# A small helical binder on the helical face of BoxB

The binder covers a mostly helical surface of BoxB, the bacterial benzoyl-CoA 2,3-epoxidase subunit. The middle of this surface is greasy and rich in aromatic rings, while charged side chains are scattered around it. The binder is an 80-residue minibinder with four helices. Structures and effects on binding alike come from computation, not from experiments.

Target sequence: MLTEEAFHLFVGETGMARIIRRAAQLEKLDKNGDVRNQGGIDIPTVQRTINYWFSYCLDLFGGEISNNAAGYFAAGLKGRFKEEERYQDHLALEDIYQLPVVENGRLTTREVPMRNAMNEVLRDEYIKDCERALRKWNAILEEEGSERRLTLPSRRFHRHQGLYADFCFDPEGNLIDRATFEAKADQWLLGPEDKRYLDSIMKPVREPGKFANWIARSPTGSPRPATGSRASPSTTNT

Starting binder sequence: SKERIKELLREVFESYGVSPEIQQEMLEFVDELFSEDTSGYDILHNQLFAFMFMAALRALLSGYIDPDTLIRKLEKRIES

Folding the sequences together gives this model.
């Protein structure tokens, strides 16, 4: 399982790198910078898809305040560590975590014991792995001369469980009202127009040596000429 | 196998208190990873889902199975 997990991380990261490189190349090839007109997957579409999956996978870590991990640690620590090291581990669990919370319609900070924020410590590890991948993808954009950059949204953005699920945030983590979120959601998350466009381009090629126009042959390889369908006009250009 | 993987995932999600709705949605996305009927939309989603889900799962498994690793992560947070 762990070896397969490492392989899957590498495949997804490399596949995205190829999509991103092709997008930058097609942007240079089109006189108006219109990646969709060239049959590619444009960087704004990639960004909206990152926003969706990054935020959705944050919910896999449960609530921001919890006892489940701390309870497991307390039981395991007594059975698994040398006695002289137990004191230091218990002190770490009593350290303070600065937890953003919404109180009285405002984003404030609550101090909670680390033992009740263990899900956040694990969420941080996930975020670090995603940040590392984004650095690699942005290096590709830089190498190709693109001014575009990919970002991760705030860990508070578009949540479905925990302290932030009942509130709206923008991708920068600012508290906003529902009307503002709905007015801007198509800039931040995939919409029906994106789905129509992505469905209109050629199916992915699974055979070795064959590639669609929306993906580079390798992270450093030259793209092949397009044979795909024309992109639909985007309503989000403005 | 796919079904054994899904059983392990349910156990992990339950231990973290993931809501039944999110559990079901994530398991449906795992089924899509094994699907052969894909489009450009599905490929983009599958690449990002596969990466981010496996990154999340790596972190969840470290806390679920190996408390020594999580303690070391706490120690690193305190040092920073």
């Amino acid at each position: 399982m762990l070896t397969e997990e490492a392989f899957h991380l590498f495949v997804g990261e490399t596949g995205m790198a190829r999509i991103i490189r092709r997008a930058a190349q097609l942007e240079k090839l089109d006189k108006n910078g219109d990646v969709r007109n060239q049959g590619g997957i444009d960087i704004p579409t990639v960004q909206r898809t990152i926003n969706y999956w990054f935020s959705y996978c944050l919910d896999l870590f449960g609530g921001e305040i919890s006892n489940n991990a701390a309870g497991y640690f307390a039981a395991g620590l007594k059975g698994r560590f040398k006695e002289e090291e137990r004191y230091q581990d218990h002190l770490a669990l009593e350290d303070i975590y600065q937890l953003p919370v919404v109180e009285n319609g405002r984003l404030t900070t609550r101090e909670v014991p680390m033992r009740n924020a263990m899900n956040e410590v694990l969420r941080d590890e996930y975020i670090k792995d995603c940040e590392r991948a984004l650095r690699k993808w942005n290096a590709i954009l830089e190498e190709e001369g693109s001014e575009r950059r990919l970002t991760l949204p705030s860990r508070r953005f578009h949540r479905h469980q925990g302290l932030y699920a009942d509130f709206c945030f923008d991708p920068e983590g600012n508290l906003i009202d529902r009307a503002t979120f709905e007015a801007k959601a198509d800039q931040w998350l995939l919409g029906p127009e994106d789905k129509r466009y992505l469905d209109s381009i050629m199916k992915p090629v699974r055979e070795p040596g064959k590639f669609a126009n929306w993906i580079a042959r390798s992270p450093t390889g030259s793209p092949r000429p397009a044979t795909g369908s024309r992109a639909s006009p985007s309503t989000t250009n403005t | 196998s796919k079904e054994r993987i899904k059983e392990l995932l349910r156990e992990v999600f339950e231990s973290y208190g993931v809501s039944p709705e999110i559990q079901q949605e994530m398991l449906e996305f795992v089924d899509e990873l094994f699907s052969e009927d894909t489009s450009g939309y599905d490929i983009l989603h599958n690449q990002l889902f596969a990466f981010m889900f496996m990154a999340a799962l790596r972190a969840l498994l470290s806390g679920y199975i190996d408390p020594d690793t999580l303690i070391r992560k706490l120690e690193k947070r305190i040092e920073s």

The binder's helix 3 crosses the centre of the site, near target residues M16, W53 and Y126. Helix 2 sits by Y56, and helix 4 by M118 and L122. Each step tested a pair of edits on the working design, the best version so far. A pair was carried forward only if it was predicted to improve binding.

## The central helix and the W53 pocket

The first step made the edits H45N and M52F, both on helix 3. Together they were predicted to be beneficial, and both were carried forward. M52 had packed against target residues W53, F54, C57, Y126 and C130; F52 kept all five and added I50 and L152. N45 kept the hydrogen bond to W53 but lost H45's packing on W53 and L190. The larger, aromatic F52 probably filled this greasy pocket better.

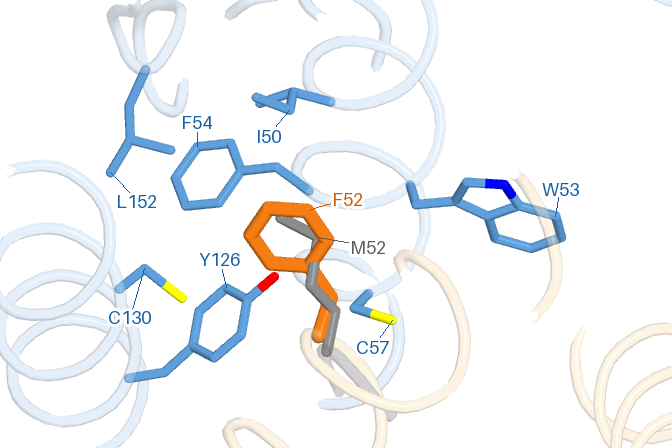
Close-up of M52F, with the old side chain in gray, the new one in orange and target residues I50, W53, F54, C57, Y126, C130 and L152 in blue. Dashes in these pictures mark polar contacts in a single prediction; the discussion ignores those that don't recur across predictions.

The next step paired F13N on helix 1 with A55L on helix 3. The calculation disfavored the pair, so the working design stayed as it was. F13 had packed on the target's L60, and N13 made only slight contact there. L55 kept A55's contact with Y126 and gained D129 and C130. The loss may reflect a polar side chain replacing a greasy one beside L60, though the edits were not separated.

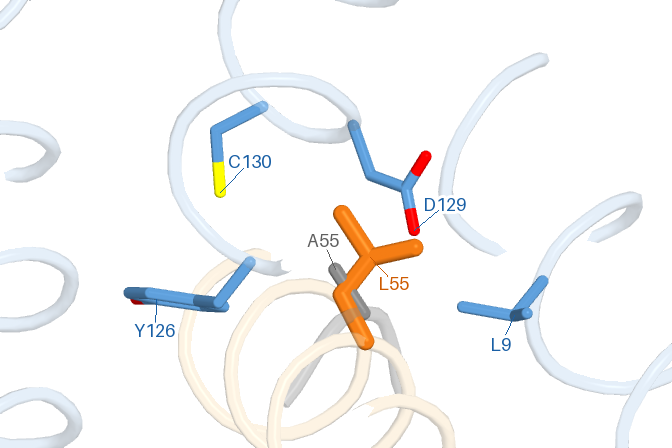
Close-up of A55L, with target residues L9, Y126, D129 and C130.

## Helix 2 beside Y56 and D59

I22V, on helix 2, was tried with Y64S, near the end of helix 3. The pair was predicted to be neutral and was not kept. V22 still packed on the target's D59, and neither Y64 nor S64 made more than marginal contact. The binder's modelled position shifted a little. Valine is only slightly smaller than isoleucine, which may be why so little changed.

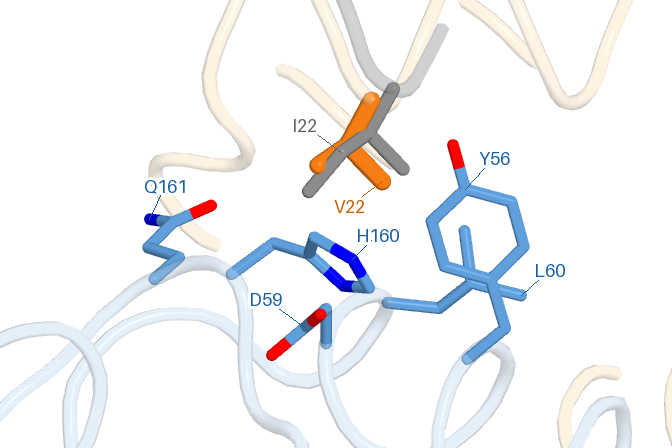
Close-up of I22V, with target residues Y56, D59, L60, H160 and Q161.

Position 22 was edited again as I22R, alongside E75H on helix 4. This combination was predicted to be deleterious and was dropped. On paper R22 gained much: a salt bridge with D59, plus hydrogen bonds and packing with Y56 and H160. H75 removed a like-charge clash with the target's D89 and bonded to it instead. The listed contacts do not explain the decline.

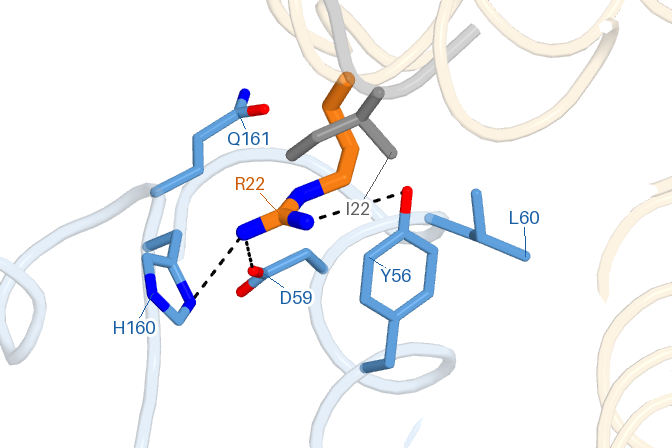
Close-up of I22R, with target residues Y56, D59, L60, H160 and Q161.

## Along helix 3, from F61 to G12

F13G and A56D came next, on helices 1 and 3. The calculation disfavored them together, and the working design was unchanged. G13 lost the packing on L60. D56 still touched F61 and Y126 and also reached C57 and L60, but it placed a negative charge among mostly greasy neighbours. Either change could plausibly have hurt.

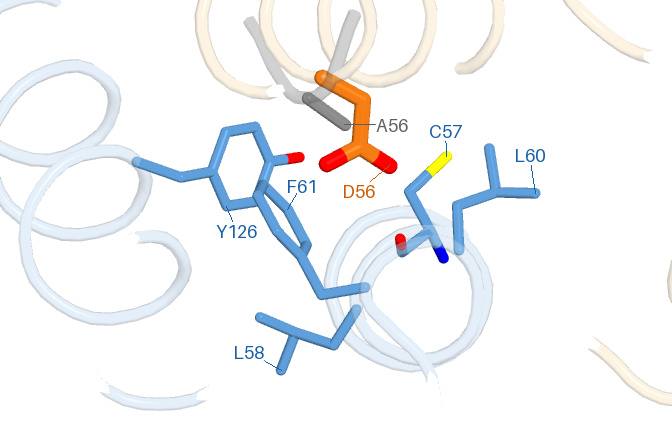
Close-up of A56D, with target residues C57, L58, L60, F61 and Y126.

E25L on helix 2 was combined with Q47A on helix 3. The pair was predicted to be strongly deleterious and was rejected. E25 had made a hydrogen bond to the target's Y56 and packed on it; L25 lost the bond and nearly all the contact. A47 still packed on M16 and met V11, but gave up G12. The missing polar partner for Y56 is one likely contributor.

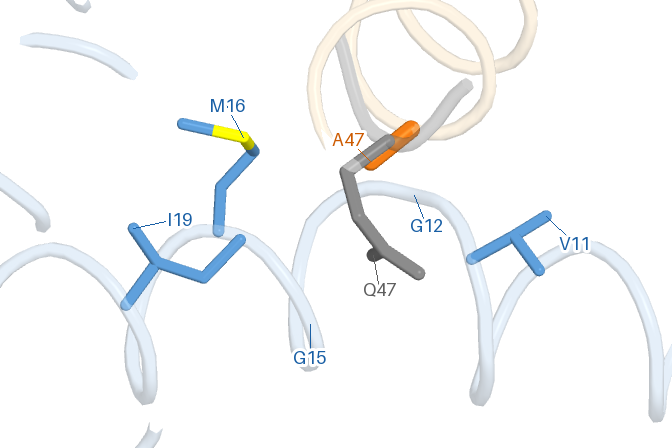
Close-up of Q47A, with target residues V11, G12, G15, M16 and I19.

The edits N45H and L48M then returned histidine to position 45 and changed its neighbour on helix 3. They were predicted to be neutral, so N45 and L48 stayed. H45 kept the hydrogen bond to W53 and again packed on W53 and L190, with Y52 added. M48 held M16, T49 and I50, exchanging W137 for W53. Methionine and leucine are both greasy and similar in size, which fits the small effect.

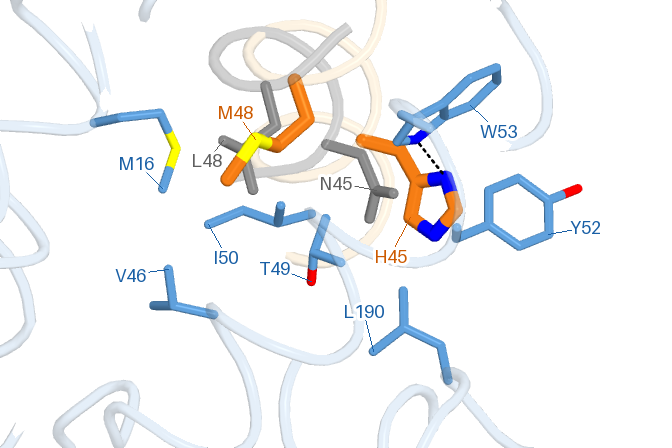
Close-up of L48M and N45H, with target residues M16, V46, T49, I50, Y52, W53 and L190.

A55E and A59D put two acids on helix 3. The prediction was again neutral, and neither was carried forward. E55 still packed on Y126, and D59 packed on F61 and Y126 while its side chain bonded to Y126's backbone. Both acids also sat near the target's D129, a like charge. The new bond may have offset that repulsion.

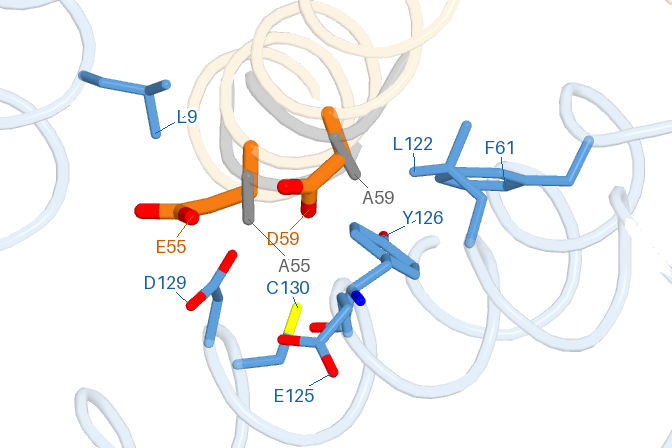
Close-up of A59D and A55E, with target residues F61, L9, L122, E125, Y126, D129 and C130.

## Helices 1 and 4 at the rim

I5V and Y16E both fell on helix 1. Together they were predicted to be deleterious, and the working design kept I5 and Y16. Y16 had packed on the target's F61 and L122; E16 replaced that with a hydrogen bond to Y72. V5 lost I5's contact with L2, but that contact also vanished in pairs predicted neutral. Swapping an aromatic ring for a charged side chain beside F61 and L122 is the likelier problem.

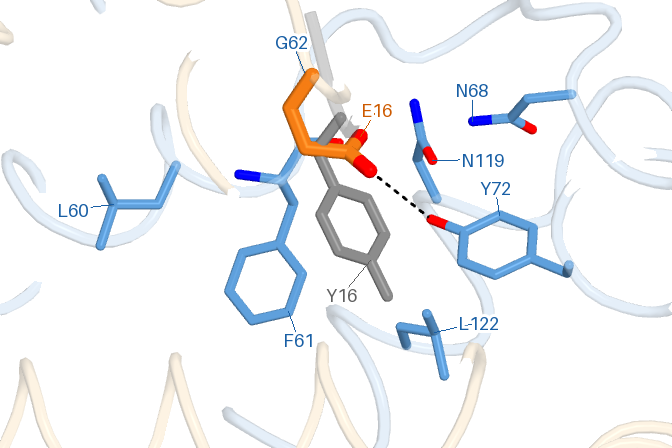
Close-up of Y16E, with target residues L60, F61, G62, N68, Y72, N119 and L122.

F49Y on helix 3 was joined by L74A on helix 4. The calculation disfavored the pair, which was discarded. Y49 still packed on W53. L74 had packed on A92, L93, M114 and M118, whereas A74 reached only the two methionines. The smaller side chain probably left this greasy patch less well covered.

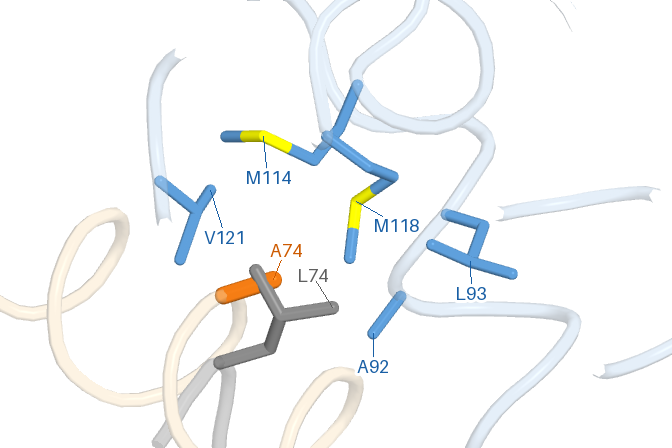
Close-up of L74A, with target residues A92, L93, M114, M118 and V121.

## The W53 pocket and the two sides of helix 3

F52L was tested with E75D on helix 4. The pair was predicted to be strongly deleterious, so F52 and E75 remained. L52 kept its packing on W53 and F54 but lost I50, C57, Y126, C130 and L152, gaining only a bond from its backbone to Y126. D75 bonded to H90. Leucine, smaller and not aromatic, probably filled the pocket poorly.

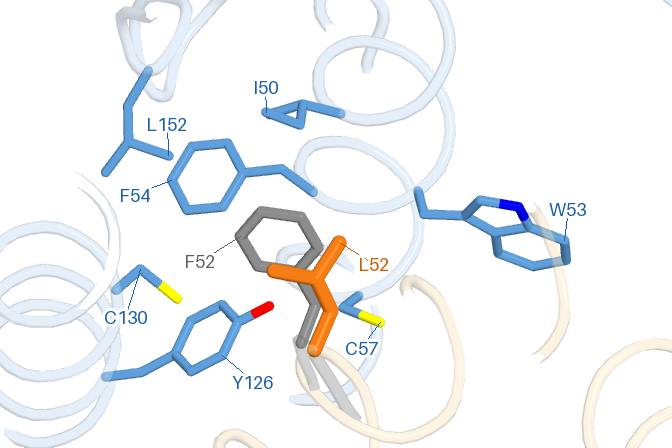
Close-up of F52L, with target residues I50, W53, F54, C57, Y126, C130 and L152.

Q47S and D68W changed helix 3 and the start of helix 4. They were predicted to be neutral and were not kept. S47 made only light contact around G12 and M16. W68 gave up D68's salt bridge with the target's R80 but packed on L77 and E84. That new packing may have balanced the lost charge pairing.

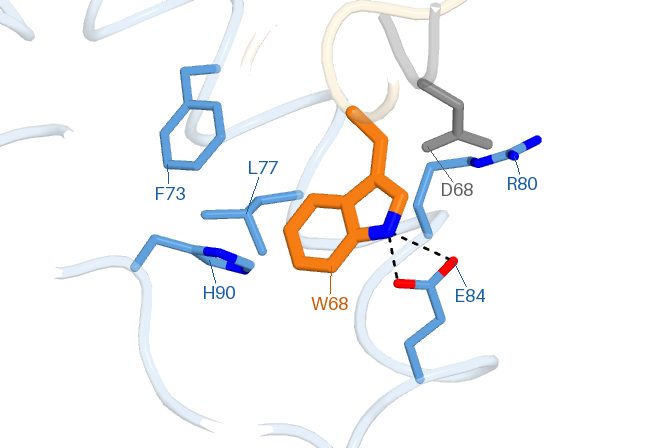
Close-up of D68W, with target residues F73, L77, R80, E84 and H90.

Q47Y and A59L placed larger side chains at two helix 3 positions. The calculation favored the pair, and both edits joined the working design. Y47 kept G12 and M16 and added G15 and I19. L59 kept F61 and added E125 and Y126. More greasy surface against the target is a plausible reason, though the pair does not show how the gain was shared.

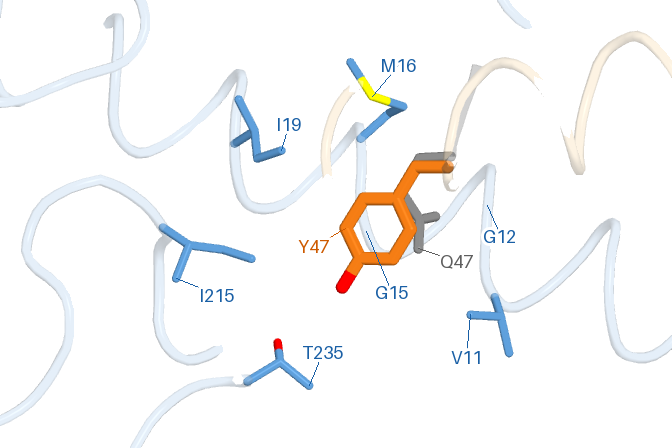
Close-up of Q47Y, with target residues V11, G12, G15, M16, I19, I215 and T235.

## The periphery

S35P, in a loop, was paired with Y64R. The two were predicted to be deleterious and were left out. Neither S35 nor P35 touched the target, and R64 only brushed A75. Some contacts shifted elsewhere, but they do not explain the result.

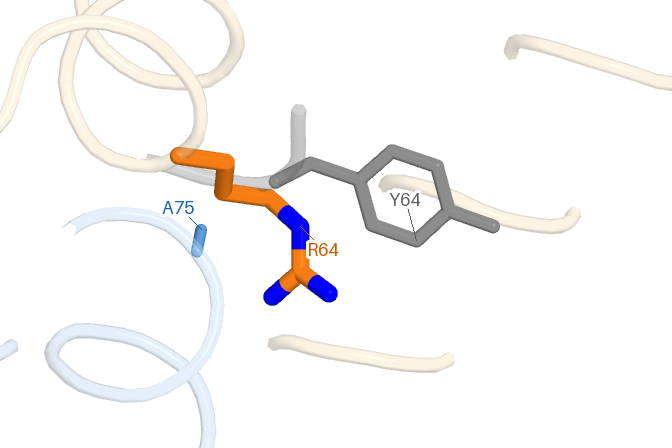
Close-up of Y64R, with target residue A75.

F49L and R58K returned to helix 3. The prediction was neutral, and the working design did not change. L49 still packed on W53. R58 had touched E5 only lightly, while K58 formed a salt bridge with D129. Helix 2's F29, however, lost its packing on W53 and Y56, which may have cancelled that gain.

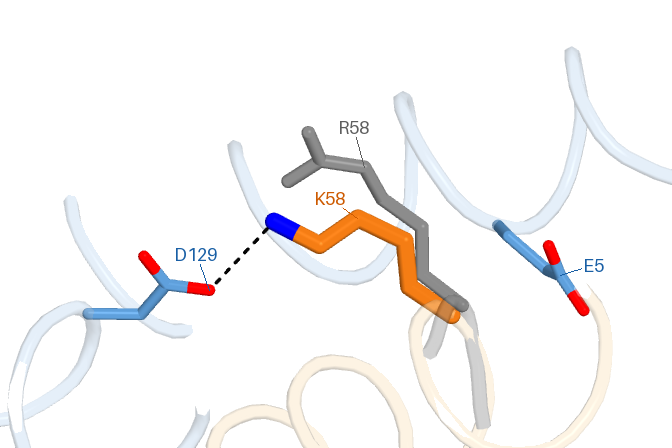
Close-up of R58K, with target residues E5 and D129.

L33E on helix 2 went with D42M in a loop. This pair was disfavored by the calculation and was not adopted. L33 had packed on the target's H8; E33 made a hydrogen bond to it instead. Position 42 touched nothing before or after. The lost greasy packing may have mattered more than the new bond.

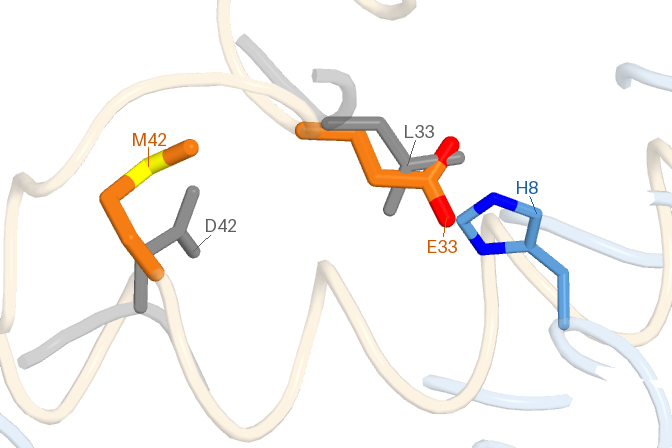
Close-up of L33E and D42M, with target residue H8.

## The W53 pocket and helix 4

F52I was combined with I71E on helix 4. Together they were predicted to be strongly deleterious, and neither was kept. I52 held only F54 and C57 by packing, with a backbone bond to Y126. E71 lost I71's packing on F73 and L77. Both edits removed greasy contact, so both may have contributed.

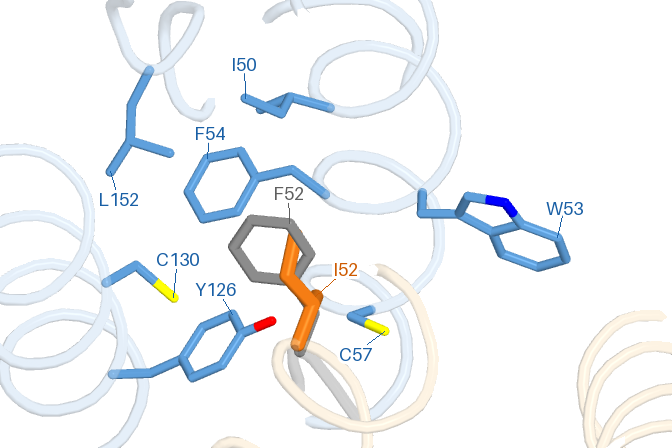
Close-up of F52I, with target residues I50, W53, F54, C57, Y126, C130 and L152.

The best design overall therefore carries H45N, Q47Y, M52F and A59L, and is predicted to bind better than the start.

Final binder sequence: SKERIKELLREVFESYGVSPEIQQEMLEFVDELFSEDTSGYDILNNYLFAFFFMAALRLLLSGYIDPDTLIRKLEKRIES

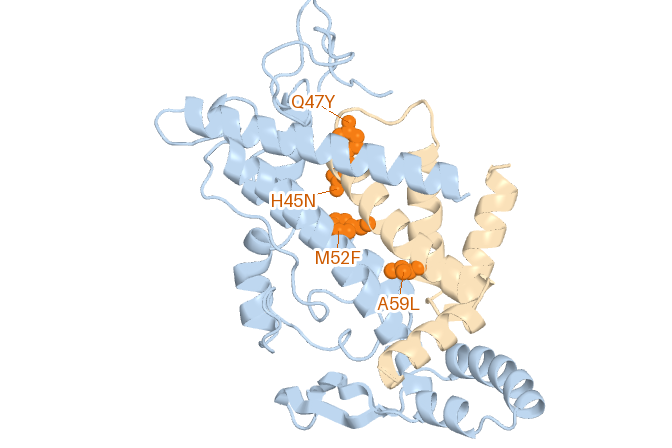
The whole final complex, with the target in pale blue, the binder in pale orange and the side chains that differ from the start as orange spheres.

## What this target wants from a binder

The predictions favor a greasy, well-filled helix 3. Position 52 is the clearest case: phenylalanine suits the pocket around W53, F54 and C57, while leucine and isoleucine each appeared in a strongly disfavored pair. Tyrosine at 47 and leucine at 59 were favored together, although serine at 47 and aspartate at 59 were tolerated in other pairs.

Around that core, the predictions lean towards keeping F13 by L60, Y16 by F61 and L122, L33 by H8, I71 by F73 and L77, and L74 by L93 and M114. Replacing any of them with a smaller or polar side chain came only in disfavored pairs, so each case remains suggestive. Position 22 accepted valine, but arginine came in a disfavored pair. E25 is worth keeping for its hydrogen bond to Y56.

Positions 45, 48 and 68 looked more forgiving, as did 49 when changed to leucine. The main thing to avoid is giving up greasy packing for a new polar contact: R22, E16 and E33 all gained hydrogen bonds, yet their pairs were still predicted to be worse.